Q: A methionine in one of the target's loops, next to a cysteine, marks the site where this nanobody sits. The target is the non-structural maintenance of chromosomes element 1 homolog from Cunninghamellaceae.

Target sequence: MADHTYTNAHRLFVQSLLSHQILNEDKALEIYEKVCTLANAQPTDFALFVGEINHRINEYDMALRRGHDQQSGQEVIAFVNTKPDDLAQLATRYDANQITFLRRLIEMIVMADDEAFSVRSLAAIQLGQRMEPTMTSRATEEFLDQLVADRWLVVTSSGVYGFGTRALLELAGYLRDQFPDAIKECLMCTDLVTIGERCDLQPCAVRIHLHCAEQLFVNNQRPLVCPECSTSWSRSNTIGLPQS

Starting nanobody: QVQLQESGGGLVMTGGSLRLSCAVSGRTSSVLAIAWFRQAPGKEREFVSGMPIYSHREYSADSVKDRFTISRDKTKNTVYLQMNSLKPEDTAVYYCAASTSFGRKRSFSAEDFDYWGQGTQVTVSS

In silico complex, binder last:
């Protein structure tokens, strides 16, 4: 074992993650242990292992990004394209009209009233009708289904679409650049908040993910006040897709 | 109330690697961010790498980007700095620091950190 930092375990893990695009951390750790066993290596430090992969693949405009599902709080890891471009990176999969539709759909989600960070299917169909060339209701529904299957969107049983975790991990740079005022960063973890809790004081910009708020107020038992402005924090003033 | 203890420093040849550890104890639940700083003789203390405790986002100075990786072991309350491809310019005392304040956004200025370790010497020889 004239071992170096990048081994067969790293290659097998990347190959596995490519087929899944995004995984819950529990599943990723199972795969990590399996590929380490196959490569006769010890699974000691997953964060370091991910860093070693990223060191190798960043030159190809790719990365593994870890994060959280903002609704469940579940830790996830995704294989992402890191090119600095906006949505143009999707042109190998979607045509130009579809990319324009997606750009406008993202804007509708981000700019939704009361920080709902969502769009109803009827509103998305109406957007399709305003496209040039027009997208039929059927074409729009098929594309929305494709966006959900490709993990860019999630949809509720009542036909409300929001950002999928892949979008929040892979398109974070785009979202930050295009919507610097409309999407807040979590006070605790600094990731974008599209589902979370907000300060009860209306002009206060503090937003905290559901899982970060649980950690802060329940697990660490901090007082139920906004950490920046000290306003009472009700835990019920939420943004984003409703909790099921 | 938060105590930080660095370890893992030492002498290494140019191109070599070291892994620093920072053990965090005391009121660990109050810690919101951890960072590594370094200070070479006659120089100002400078930011190296840091992370919000509840995030996987890593922040690094441009001079160490792609060579150094910060990581955290939640179960041991320990933060690591993996230093690869070391250069003589990396020679310094390395300090682990903790912040208990909100609103320290993405700024890793030394003045924003409340608790500091004693430091561990890293020496990179030609």
């Amino acid at each position: 074992m004239a071992d170096h930092t990048y081994t067969n375990a790293h290659r097998l893990f990347v190959q596995s993650l490519l087929s899944h695009q995004i995984l819950n951390e529990d599943k990723a750790l199972e795969i990590y242990e399996k590929v380490c066993t196959l490569a006769n290596a010890q699974p000691t430090d997953f964060a370091l292992f991910v860093g070693e992969i990223n060191h190798r693949i960043n030159e190809y405009d790719m990365a593994l990004r870890r994060g959280h599902d903002q609704q469940s709080g579940q830790e996830v890891i995704a294989f992402v394209n890191t090119k600095p471009d906006d949505l143009a990176q999707l042109a190998t999969r979607y045509d130009a009209n579809q990319i324009t539709f997606l750009r406008r759909l993202i804007e509708m989600i981000v700019m939704a009233d009361d920080e709902a960070f969502s769009v109803r299917s009827l509103a998305a169909i109406q957007l399709g009708q305003r496209m040039e060339p027009t997208m039929t209701s059927r074409a729009t529904e098929e594309f929305l289904d494709q966006l959900v299957a490709d993990r860019w969107l999630v949809v509720t049983s009542s036909g409300v679409y929001g950002f999928g975790t892949r979008a929040l991990l892979e398109l974070a740079g785009y979202l930050r650049d295009q919507f610097p005022d409309a999407i807040k960063e979590c006070l605790m973890c600094t990731d974008l908040v599209t589902i979370g809790e907000r300060c009860d004081l209306q002009p206060c910009a503090v937003r905290i993910h559901l899982h970060c708020a649980e950690q802060l107020f329940v697990n660490n038992q901090r007082p139920l006040v906004c950490p920046e402005c000290s306003t009472s924090w009700s835990r019920s003033n939420t943004i984003g897709l409703p909790q099921s | 109330q938060v105590q930080l203890q660095e370890s893992g420093g030492g002498l290494v040849m140019t191109g070599g690697s070291l892994r620093l550890s920072c053990a965090v104890s005391g009121r660990t639940s109050s810690v919101l961010a951890i960072a590594w700083f370094r200070q070479a003789p006659g120089k100002e203390r400078e930011f190296v790498s840091g992370m919000p405790i509840y995030s996987h986002r890593e922040y690094s100075a441009d001079s160490v980007k792609d060579r150094f990786t910060i990581s955290r072991d939640k179960t041991k309350n320990t933060v690591y700095l993996q230093m690869n491809s070391l250069k003589p310019e990396d020679t310094a005392v390395y300090y682990c620091a903790a912040s208990t304040s909100f609103g320290r956004k993405r700024s890793f200025s030394a003045e924003d950190f409340d608790y500091w370790g004693q430091g561990t010497q890293v020496t990179v020889s030609s």

What do the outcomes rest on?

A: Structures and outcomes alike are computed rather than measured, with each effect judged from a predicted interface. Numbering runs sequentially along each chain, without an antibody scheme. Every mutation is in the nanobody and is compared with the parent sequence, the best design so far.

Q: The first trial is L32->Y in CDR1, where the leucine only grazes target R222. What happens?

A: The mutation is expected to enhance affinity and enters the parent sequence. Y32 packs against target M188 and L216 and hydrogen-bonds to R222, although nanobody S30 loses its backbone bond to R222. The longer side chain probably suits a patch that offers hydrophobic surface for a ring and a polar partner for a hydroxyl.

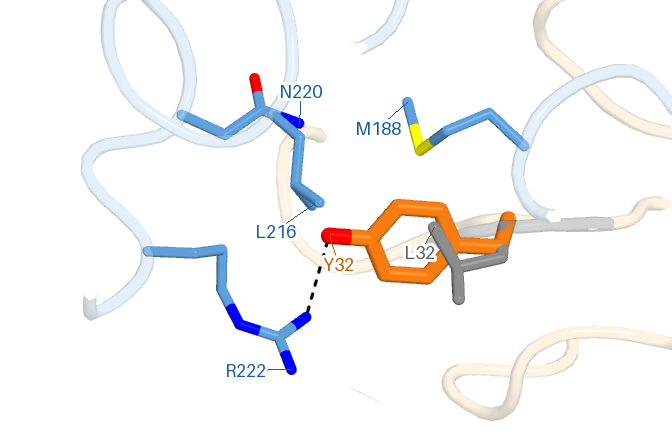
L32->Y near target M188, L216, N220 and R222, with the old side chain gray, the new one orange and target residues blue. Here and below, any dashes link polar atoms that lie close in one sampled model; the description keeps to bonds found in a majority of the models.

Q: What about S29->D, Y32->D, Y54->P and Y59->L together? S29 contacts target N220, and Y32 has the contacts just described. In CDR2, Y54 packs on target M188 and Q215 and bonds to N220, while Y59 bonds to T190.

A: This combination is expected to reduce affinity sharply. The prediction yields no reliable binding arrangement, so new contacts cannot be described. Removing three interface tyrosines plausibly costs too much packing and hydrogen bonding, but no single mutation can be blamed.

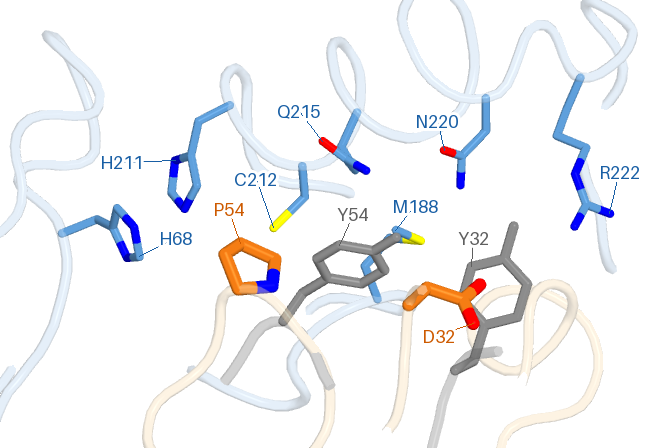
Y54->P and Y32->D, with target residues including M188, Q215, N220 and R222.

Q: In CDR3, R106 forms a salt bridge with target E185 but also lies near the like-charged R176. How does R106->W fare?

A: Predicted affinity is greatly reduced. W106 packs on target T190 and Y32 adds packing on R222, but the salt bridge disappears, as does the backbone bond from nanobody D66 to target H55. The charge pair may be worth more than relief from repulsion, or the bulky ring may fit poorly.

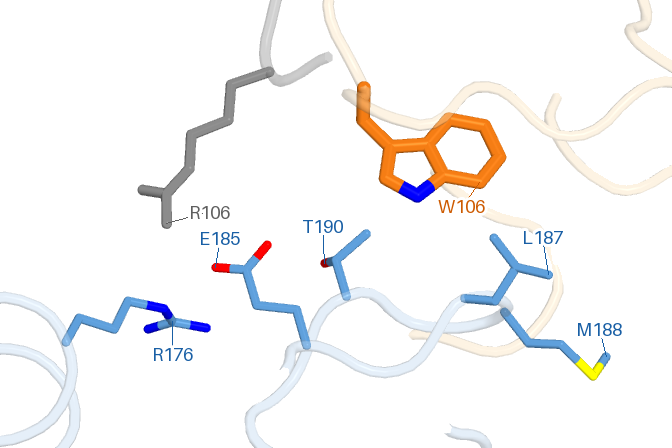
R106->W beside target R176, E185, L187, M188 and T190.

Q: Take I53->V with H56->F in CDR2. I53 has no lasting target contact, while H56 packs on target R66 and hydrogen-bonds to E75.

A: The pair is expected to enhance affinity, and both are carried forward. V53 stays out of contact, while F56 spreads over target R66, G67, H68 and E75. Nanobody G103 gains a backbone bond with target L187, though Y32 loses L216, R57 loses D191 and Y59 loses T190. A broad ring lying against these strands may outweigh the histidine's hydrogen bond, but the trial does not separate the two mutations.

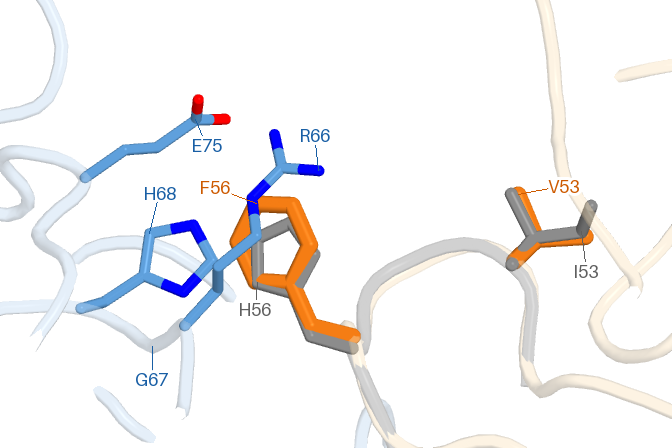
H56->F and I53->V, with target R66, G67, H68 and E75.

Q: Another trial combines R57->N in CDR2 with T100->P, G103->L and S109->T in CDR3. R57 bonds to target T190 and sits near the positive R176, G103 has its bond with L187, and the other two lack stable contacts.

A: Enhanced affinity is predicted, so all four join the parent sequence. N57 hydrogen-bonds to target T190, D191 and the backbone of C189. L103 just brushes T190, and P100 and T109 make no persistent contact. Y32 regains L216 and bonds to N220, and Y59 recovers its bond to T190. A small neutral amide plausibly fits this polar loop while avoiding repulsion from R176, although the credit belongs to the group.

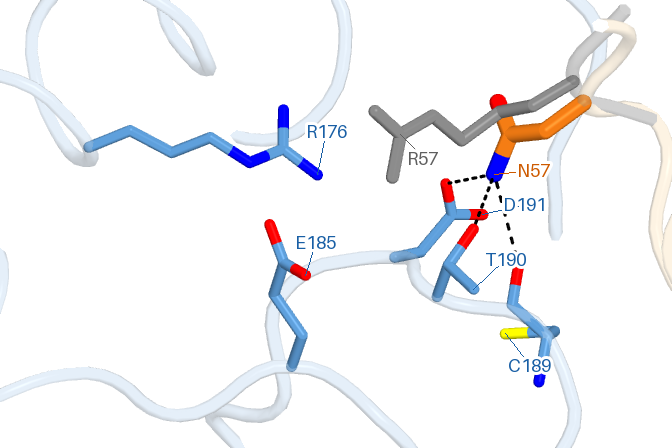
R57->N near target R176, E185, C189, T190 and D191.

Q: And P52->V, Y54->F, P100->Y and K105->Q? P52 rests on target C189, Y54 still engages M188, Q215 and N220, and neither CDR3 residue holds a contact.

A: Together they are expected to reduce affinity substantially. F54 keeps the packing but has no hydroxyl for N220, and V52 only skims M188 and C189. Y100 and Q105 find no partner. Y32 trades its L216 and N220 contacts for a bond to the M188 backbone, and N57 loses its bond to C189. The missing hydroxyl and a looser CDR2 fit are both possible causes.

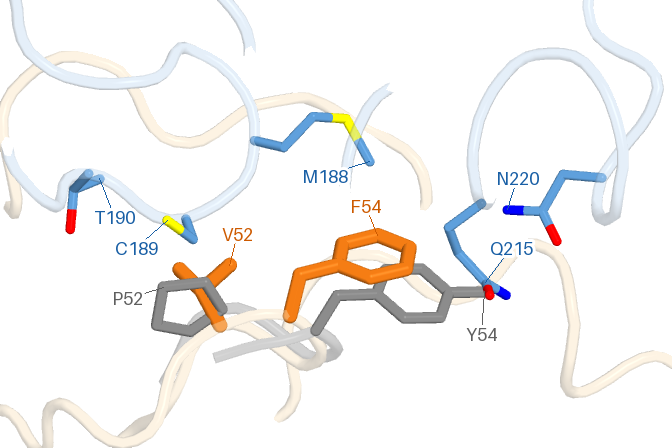
Y54->F and P52->V among target M188, C189, T190, Q215 and N220.

Q: What of I34->M in CDR1 and E111->S in CDR3, where neither original residue consistently touches the target?

A: Affinity is expected to stay about the same, and the parent sequence stands. Neither replacement engages the target. Framework R19 picks up packing on target L48, without evident benefit.

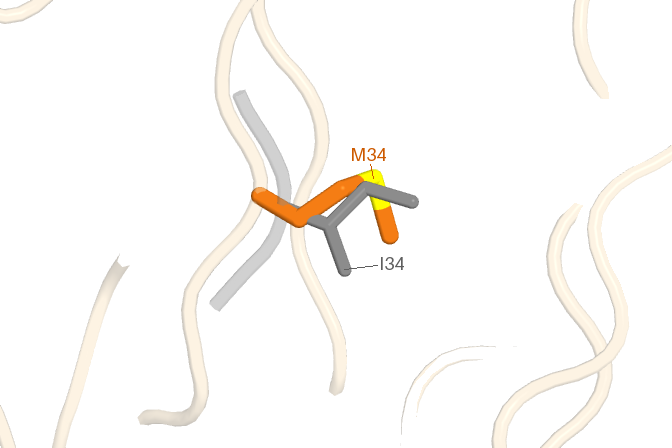
I34->M, with no target residue near enough to draw.

Q: S107 in CDR3 also lacks a regular partner. What does S107->E do?

A: It leaves predicted affinity essentially unchanged and is not kept. Framework S71 gains a hydrogen bond to target D45, but E107 pairs with nothing on the target, which probably explains why the added charge matters little.

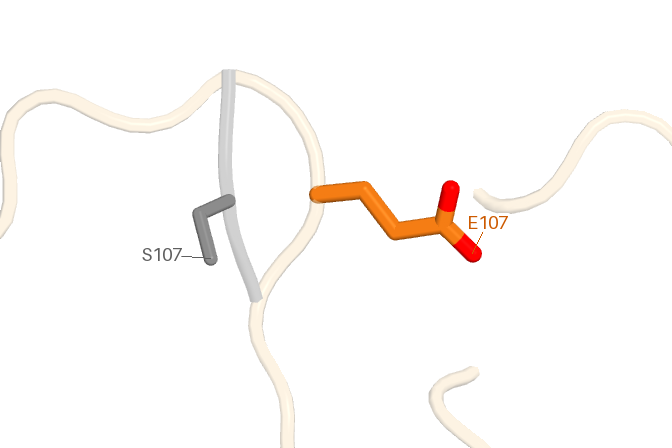
S107->E, with the old binder laid onto the new pose and no target residue within drawing range.

Q: Consider S29->L with Y54->V. S29 packs on target N220 and bonds to it through its backbone, and Y54 spans M188, Q215 and N220.

A: Expected affinity is reduced by a wide margin. L29 preserves the backbone bond but not the packing. V54 touches target M188 and C189 without reaching Q215 or N220, and nanobody D66 loses its bond to target H55. Valine seems too short to do the tyrosine's job, though L29 may contribute.

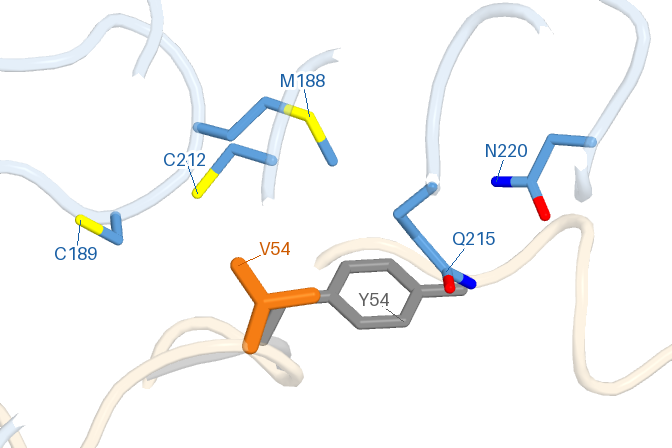
Y54->V with target M188, C189, C212, Q215 and N220.

Q: How about Y54->W with F56->S? Y54 has those same three partners, and F56 covers target R66, G67, H68 and E75.

A: These are expected to reduce affinity severely. W54 packs on target M188, Q215 and N220 but makes no hydrogen bond, and S56 retains only R66. Y32 comes off M188 and L216, and N57 loses its bond to T190. The larger ring may disturb its neighbors while serine leaves the strands uncovered, and their shares cannot be separated.

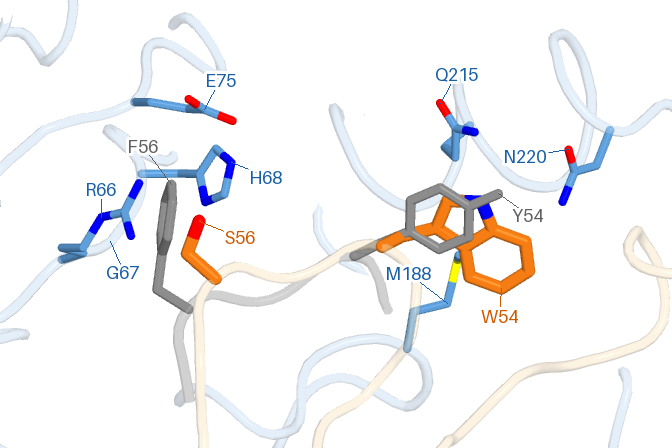
Y54->W and F56->S, with target R66, G67, H68, E75, M188, Q215 and N220.

Q: D112 in CDR3 has no sustained contact with the target. What follows from D112->E?

A: No real change in affinity is expected, so D112 remains. E112 keeps the charge and likewise stays out of the interface.

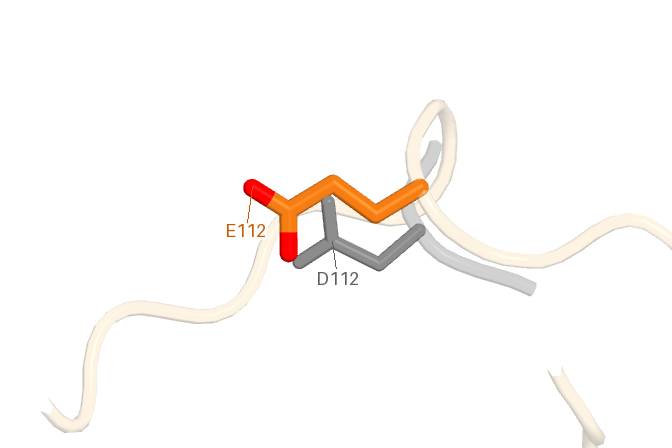
D112->E, with no target residue close enough to show.

Q: Now Y32->T, Y59->H, F102->M and K105->D. Y32 contacts target M188, L216 and N220, and Y59 bonds to T190. In CDR3, F102 packs on target L187, M188, L216, R222 and P227, while K105 has no fixed partner.

A: The set is expected to reduce affinity. The nanobody shifts, leaving H59 and M102 without steady contacts and T32 barely reaching target Q215 and N220. D105 bonds backbone to backbone with M188 and packs on C189, and S29 and S30 form new backbone bonds. However, Y54 slides from Q215 and N220 toward C189, and S55 loses its bond to C189. The new contacts apparently cannot compensate for the lost aromatic ones.

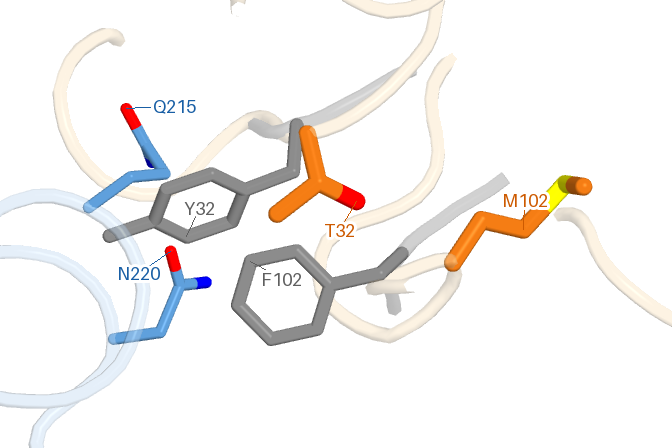
F102->M and Y32->T near target Q215 and N220, with the old binder laid onto the new pose.

Q: What does Y54->P do alone, replacing the residue that packs on target M188 and Q215 and bonds to N220?

A: It is expected to reduce affinity dramatically. P54 touches only M188. As a single mutation, it shows that this position matters in its own right, probably through the tyrosine's reach and hydroxyl, although proline could also strain the loop.

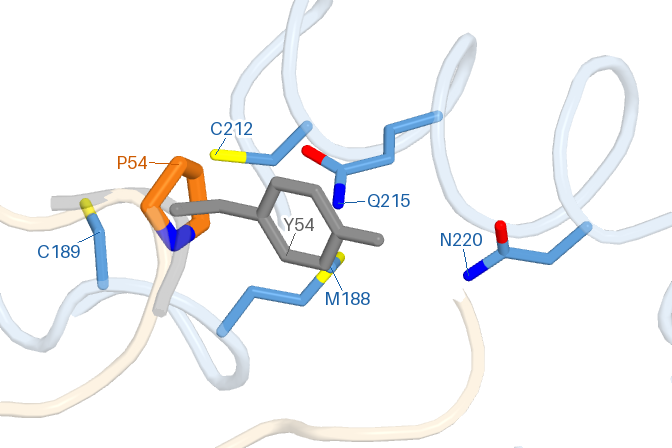
Y54->P beside target M188, C189, C212, Q215 and N220.

Q: In CDR3, R104 forms a salt bridge with target E228. What about R104->K?

A: Predicted affinity holds roughly level, and R104 is retained. K104 keeps the salt bridge and packs on E228, suggesting that either positive side chain serves.

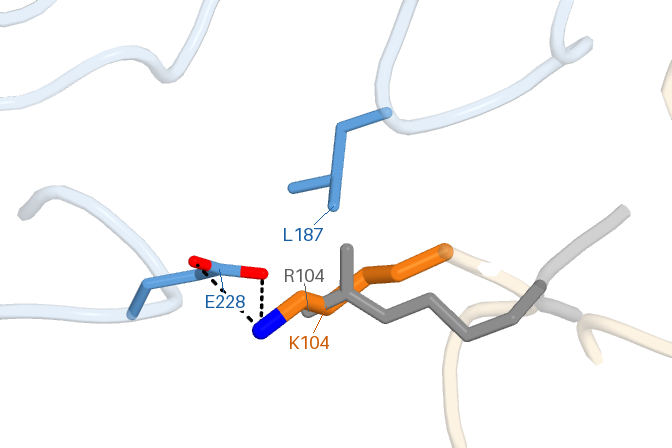
R104->K with target L187 and E228.

Q: Which design comes out best overall?

A: The one carrying L32->Y, I53->V, H56->F, R57->N, T100->P, G103->L and S109->T. Its interface is confidently predicted, and its expected affinity is far above that of the start.

Final sequence: QVQLQESGGGLVMTGGSLRLSCAVSGRTSSVYAIAWFRQAPGKEREFVSGMPVYSFNEYSADSVKDRFTISRDKTKNTVYLQMNSLKPEDTAVYYCAASPSFLRKRSFTAEDFDYWGQGTQVTVSS

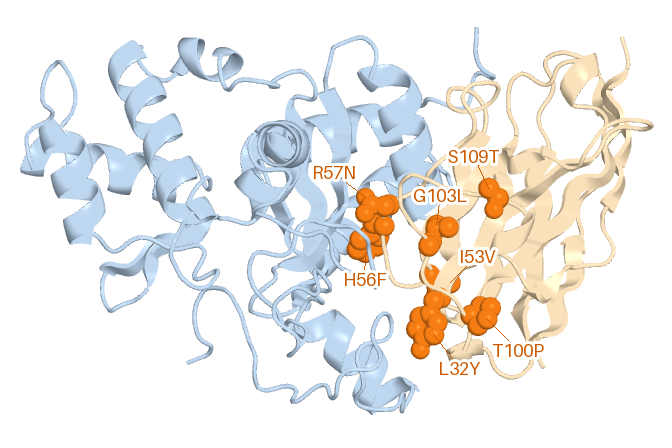
The final complex, with the target pale blue, the binder pale orange and side chains that differ from the start as orange spheres.

Q: What does this target want from a binder?

A: The predictions favor aromatic side chains around target M188: tyrosines at nanobody positions 32 and 54, which both pack and bond to target N220, and phenylalanine at 102. They also favor phenylalanine at 56 against the target's strands, and polar S55, N57 and Y59 along the target's C189 to D191 loop. Support is most direct for positions 32 and 54, since the others change only in groups or, like S55, not at all. At 104, either arginine or lysine suits target E228.

The predictions argue against tryptophan at 106, against shedding several interface rings at once, and against replacing Y54, since every variant lacking it fares far worse. Mutations made only at positions outside the interface bring no expected gain.